# Shaping a nanobody against a FAS1-like dehydratase domain

The target, from a Dehalococcoides FAS1-like dehydratase domain-containing protein: MLNTKYTLEDLRANPGLKLLPLRLVIERGMVERFCRATGDDVENWQAEAPPSLALTLGFGQMLEAISADNITVLHGSSELESLKPLEIGQEVVVETSLLSLRERPGKMGLSSFLNFEMQVSNNKGELLAKVCQLAIVYSA

The starting nanobody: QLQLVESGGGLVQAGGSMRLSCAASGSISNDIMGWHRQAPGKQRELVAAISNNVGFYDDSVKGRFTISRDNTKNTVYLQMNSLKVEDTAVYYCARISGGYTDADYWGQGTQVTVSS

Co-folded model of the target and the binder:
């Protein structure tokens, strides 16, 4: 698998940039770990995952992609639109795009505000969830 | 639907260079495109991919190969420098979709043979 990291210059120069798509299975163990971490009762989620699991599915790939040159990455905010259930055992595709990049000066120098959108779809192409993640990055 | 046609392959001596082209029958400007290769007896492997104008490379070709695109010509290129005998393979242009290195459209391939 290719390790893909972007510099801030890459991100600035490429509005709408798409990350390589992820294909993964919603596994029961994944849901169990998520429930443990969030204080949810896994017994509530026999056939379906909690809708908020969608927030996690592309997050690691996003962080890996923007961590080039040992820049500092902070999570700013998350938004979730849940459209259809995440079924345990189903295969999903996560497609991530950089929607916008804004730069602001501050005490620590220039900060970049990266707004990513993740679209989570099943193997029939139906959209299950949309996630927006705001990442804040600055050079050390 | 979408057709991809590779060209530019052939015979080259080790240390040499070669440029492959991939012409698409329609717009690919919003697509992630890739070059895969398949050596005899091996599985097909992704060696380079391009999203917008940012290229990604397998470690075996990083620093030697450059992927690029010209969206006005619906064409993707692979510039291969410092070629090695182990680069010998059929090279395929593909549109990446549906997962890691999965593709929904493939070209017919172009042979690259690197001789010592």

The site consists mostly of loops near the target's N-terminus, with D10 in a helix and R23 in a strand. The nanobody approaches with its three binding loops: CDR1 meets target K18 and L20, CDR2 lies against target T4, Y6 and N14 through K18, and CDR3 reaches target P21 and R23.

Numbering is sequential along each chain, with no antibody scheme. Structures and outcomes are computed rather than measured, each effect coming from a comparison of how modelled interfaces score. Every candidate is made from the parent, the best nanobody so far.

## 1. Positions 32 and 51

What happens with two aromatic changes, I32->F in CDR1 and S51->Y in CDR2?

Prediction: The candidate scores about level with the parent, which stays. The pose shifts: F32 leaves target K18 and L20 for P21, while Y51 trades serine's hydrogen bond to the target K18 backbone for packing against P21, V93 and E95. Gains and losses appear to cancel.

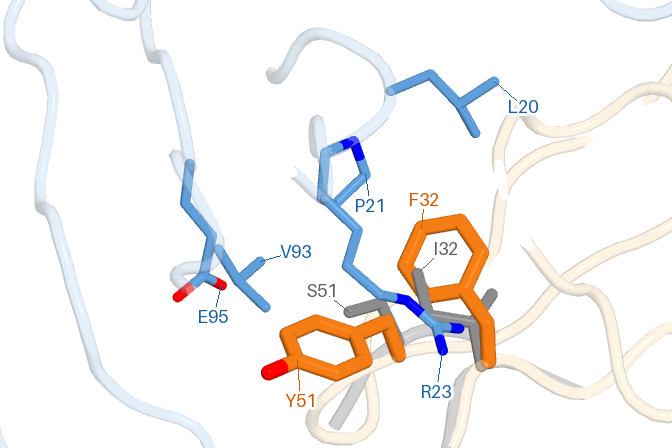
I32->F and S51->Y near target P21, V93 and E95, with the old binder laid onto the new pose, old side chains gray, new ones orange and target residues blue. Only one of the repeated predictions is pictured each time, with dashes for its possible hydrogen bonds; a bond that most other predictions lack is treated as absent in the text.

## 2. Positions 51, 52 and 99

How do S51->D and N52->L in CDR2 fare alongside G99->F in CDR3?

Prediction: They score far below the parent, and no reliable pose emerges. In the parent, S51 and N52 hydrogen-bond to the target backbone at K18 and P15. Neither new side chain normally donates such a bond, which may contribute.

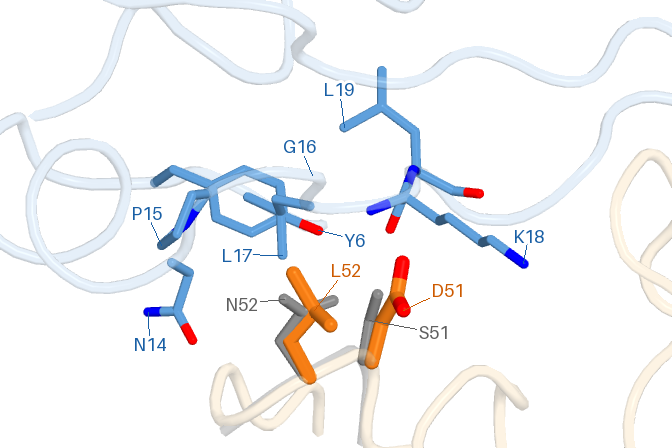
N52->L and S51->D, laid onto the parent's pose near target N14, P15 and K18.

## 3. Positions 52, 54 and 98

What follows from N52->Y and V54->E in CDR2, with G98->D in CDR3?

Prediction: Predicted affinity decreases sharply, and the binder cannot be placed with confidence. The parent's V54 nestles against target Y6, D10, N14 and L17. A glutamate there could be repelled by D10, though the other changes may matter too.

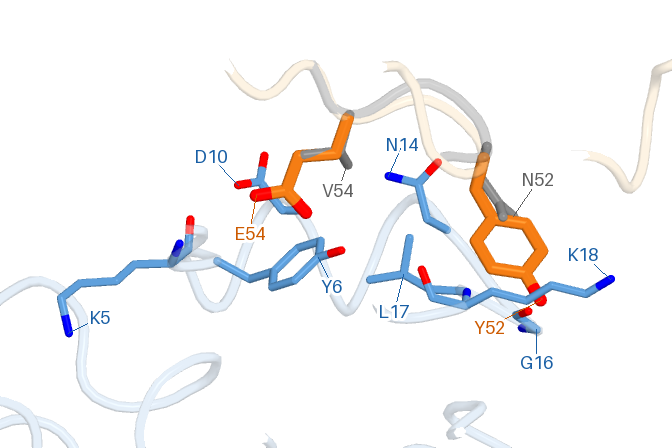
N52->Y and V54->E, laid onto the parent's pose near target Y6, D10 and N14.

## 4. Positions 32 and 52

What if two side chains shrink, through I32->V and N52->G?

Prediction: The modelled interaction gets weaker. V32 still touches target K18 but no longer reaches L20. G52 gives up packing against target L17 and the bond to the P15 backbone. A new backbone bond from binder G99 to target P21 apparently does not compensate.

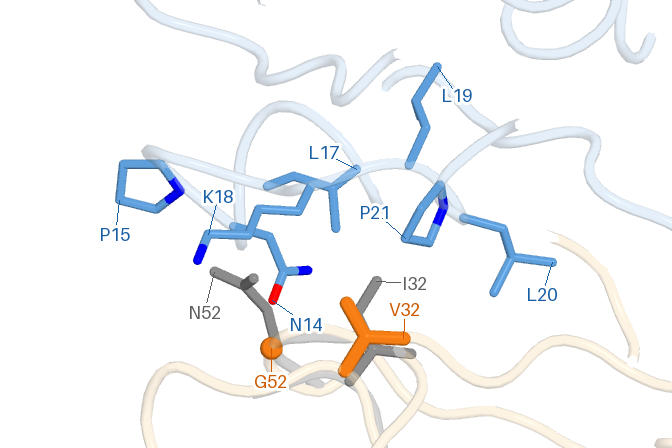
I32->V and N52->G beside target P15, L17, K18 and L20.

## 5. Positions 56 and 58

Where do the CDR2 changes F56->Q and D58->E leave us?

Prediction: Predicted affinity increases, and this candidate becomes the parent. Q56 keeps phenylalanine's packing against target T4 and Y6, and adds hydrogen bonds to Y6 and the backbone of N3, T4 and K5. An amide both donates and accepts such bonds, which plausibly suits an exposed loop. The longer E58 also rests against target L2, which aspartate only grazes.

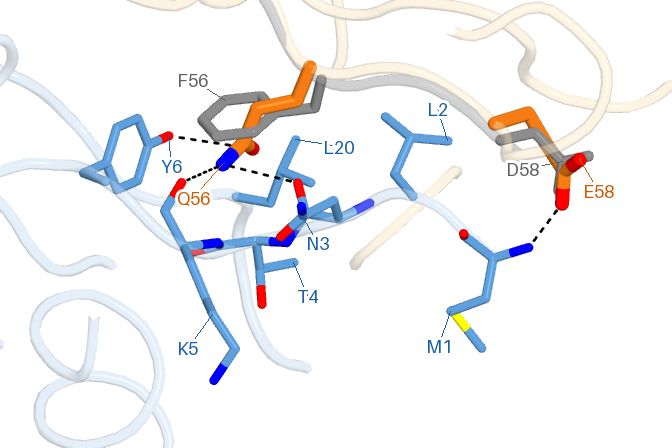
F56->Q and D58->E along target M1 through Y6.

## 6. Positions 51 and 54

What do you expect from S51->G with V54->L, both in CDR2?

Prediction: The candidate scores far below the parent. L54 touches the same target residues as valine, but G51 has no hydroxyl to bond with the target K18 backbone. Bonds from binder N53 to target N14 and binder Q56 to target T4 also vanish, suggesting that the loop sits less well.

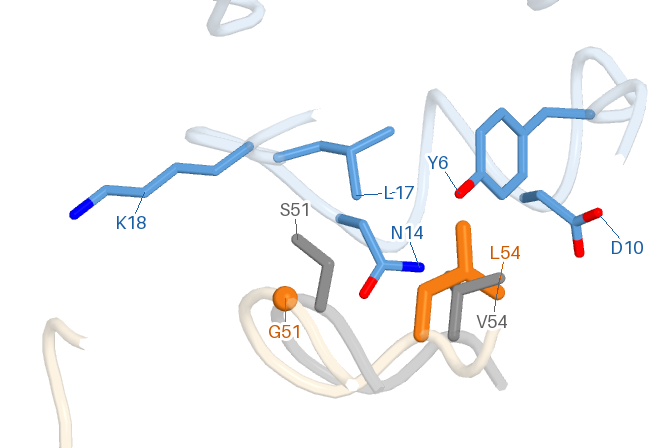
V54->L and S51->G near target Y6, D10, L17 and K18.

## 7. Positions 30 and 51

How does N30->D in CDR1 combine with S51->V?

Prediction: The modelled interaction gets much weaker, with no dependable pose. The parent's N30 bonds to target K18 through its own backbone, which aspartate retains. Valine lacks serine's hydroxyl, making position 51 the likelier cause.

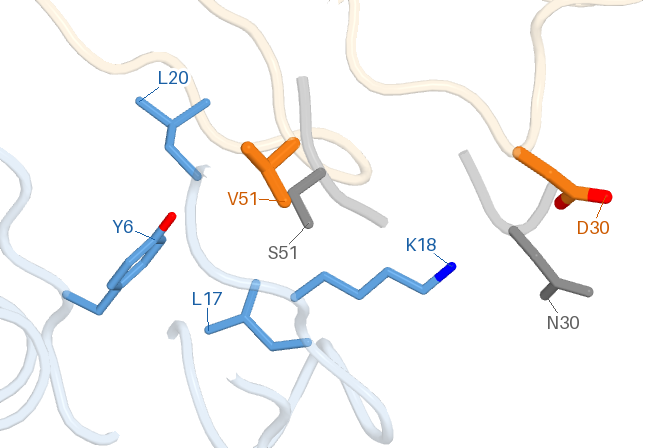
S51->V and N30->D near target L17, K18 and L20.

## 8. Positions 32 and 52

What comes of the polar replacements I32->Q and N52->T?

Prediction: There is a large decrease in predicted affinity. Q32 keeps contact with target L20 and bonds to the L19 backbone, but loses packing against K18. T52 lacks asparagine's bond to target P15, and binder N53 loses its bond to target N14. A new hydrogen bond has to be weighed against what disappears around it.

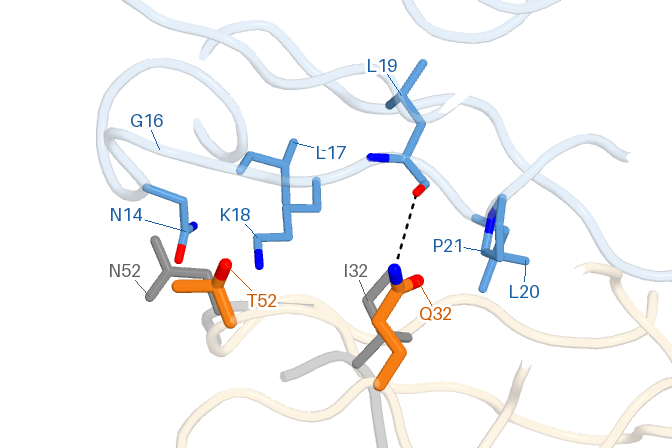
I32->Q and N52->T beside target N14, K18, L19 and L20.

## 9. Positions 30, 52 and 57

What happens when N30->D and N52->G are joined by Y57->V in CDR2?

Prediction: The candidate scores above the parent and replaces it. D30 keeps the backbone bond to target K18, G52 loses the bond to target P15, and V57 loses a backbone bond to target N3. These contacts do not explain the gain. Notice that N30->D and N52->G each appear in an earlier, lower-scoring candidate, so their company seems to matter.

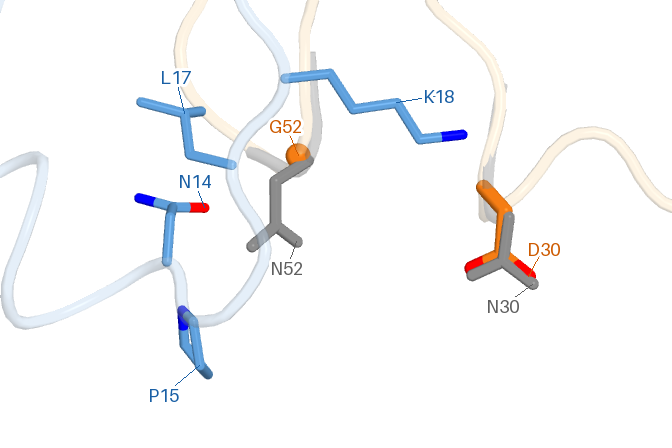
N52->G and N30->D near target N14, P15, L17 and K18.

## 10. Positions 98 and 100

How does the design respond to G98->D and Y100->A in CDR3?

Prediction: Predicted affinity decreases. D98 preserves the backbone bond to target R23. A100, however, loses tyrosine's packing against target L20 and its backbone bond with P21, so alanine may be too short here.

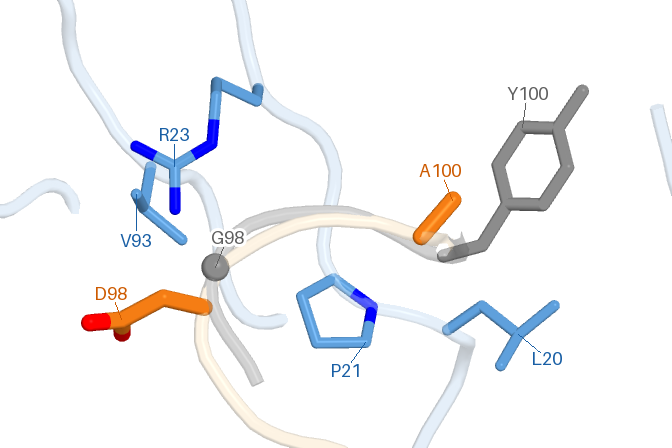
G98->D and Y100->A beside target L20, P21 and R23.

## 11. Positions 51, 53 and 96

What about S51->D and N53->V in CDR2, plus I96->V in CDR3?

Prediction: This combination scores far below the parent, and its placement is uncertain. In the parent, S51 bonds to target K18, the N53 backbone bonds to target N14, and I96 lies against target L20 and P21. Any of these could be disturbed.

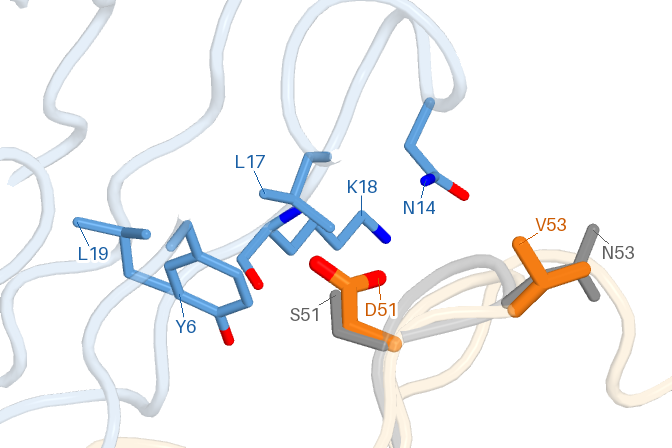
S51->D and N53->V, laid onto the parent's pose near target N14, L17 and K18.

## 12. Positions 53 and 58

What is the effect of trimming CDR2 side chains with N53->G and E58->D?

Prediction: The modelled interaction is essentially unchanged, and the parent stays. G53 still bonds to target N14 through its backbone, which needs no side chain. D58, like glutamate in this parent, touches target M1 and bonds to its backbone. This hints, without isolating it, that Q56 matters more than E58 in candidate 5.

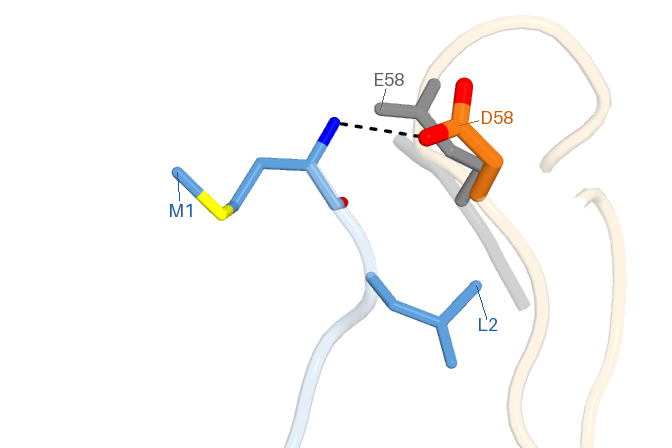
E58->D beside target M1 and L2.

## 13. Positions 100 and 101

What do two amides do in CDR3, Y100->Q and T101->N?

Prediction: The modelled interaction gets stronger, and both changes carry forward. Q100 gives up the backbone bond with target P21 but keeps L20, adds packing against M1 and L2, and bonds to the L2 backbone. Neither threonine nor asparagine at 101 makes lasting contact, so Q100 is the more visible explanation, although the changes are not tested separately.

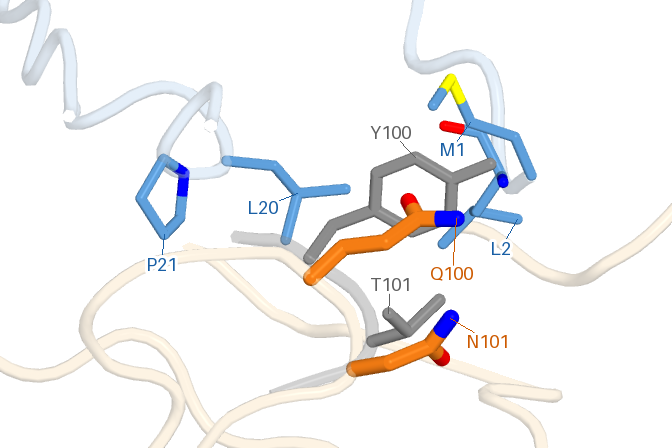
Y100->Q and T101->N with target M1, L2, L20 and P21.

## 14. Positions 97 and 99

What if S97->T and G99->A each add a methyl group to CDR3?

Prediction: The candidate scores below the parent. Both positions only brush the target, before and after, yet their neighbours lose contacts: I96 with target P21, G98 with target R23 and Q100 with target L2. The added bulk may reshape the loop.

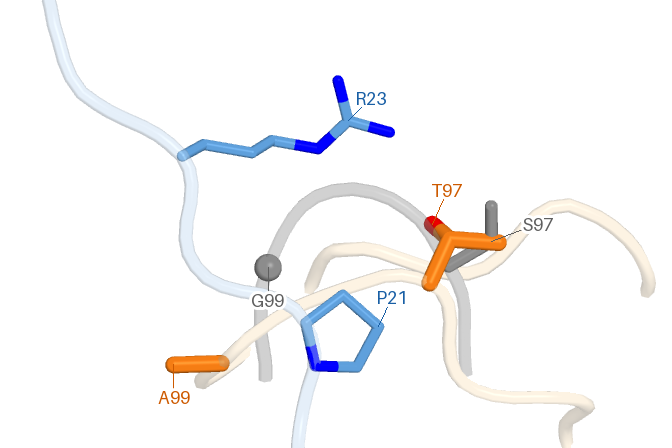
G99->A and S97->T near target P21 and R23, with the old binder laid onto the new pose.

## 15. Positions 51 and 99

How do S51->I in CDR2 and G99->D in CDR3 fare together?

Prediction: Predicted affinity decreases steeply, and the parent is kept. No trustworthy pose remains to inspect. Isoleucine cannot reproduce serine's bond to the target K18 backbone, and aspartate may restrict a loop where glycine skims target P21 and R23.

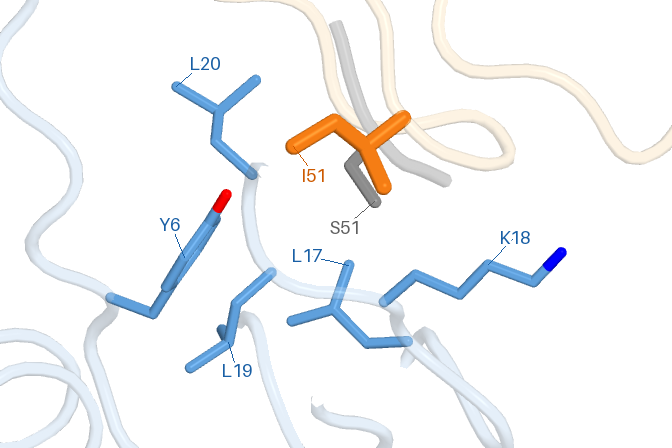
S51->I near target Y6, L17, K18 and L20.

## What this target wants from a binder

The best design is candidate 13, which scores far above the start and carries N30->D, N52->G, F56->Q, Y57->V, D58->E, Y100->Q and T101->N.

Its sequence: QLQLVESGGGLVQAGGSMRLSCAASGSISDDIMGWHRQAPGKQRELVAAISGNVGQVEDSVKGRFTISRDNTKNTVYLQMNSLKVEDTAVYYCARISGGQNDADYWGQGTQVTVSS

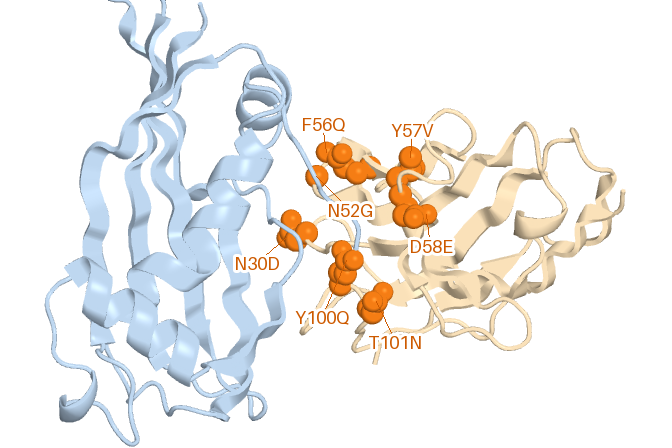
The whole final complex, with the target pale blue, the binder pale orange and side chains that differ from the start as orange spheres.

The predictions favor polar side chains that reach the backbone of the target's loops. In the confidently modelled final interface, binder Q56 bonds to target K5, Q100 to target L2 and S51 to target K18. Around them, the favored design keeps aliphatic packing: binder I32, I96 and framework L46 all meet target L20, while V54 lies against target Y6 and D10.

Binder positions 30, 53 and 98 bond through their backbones to target K18, N14 and R23, respectively. Binder D102 forms a salt bridge with target R23, though no candidate tests its importance.

The predictions argue against replacing binder S51. Every candidate that does so falls far behind, except the one with tyrosine and a shifted pose. They also disfavor combinations that replace binder V54, G98 or G99, shrink I32 or make it polar, or cut position 100 to alanine. Because every candidate carries several changes, these preferences for individual positions remain inferences.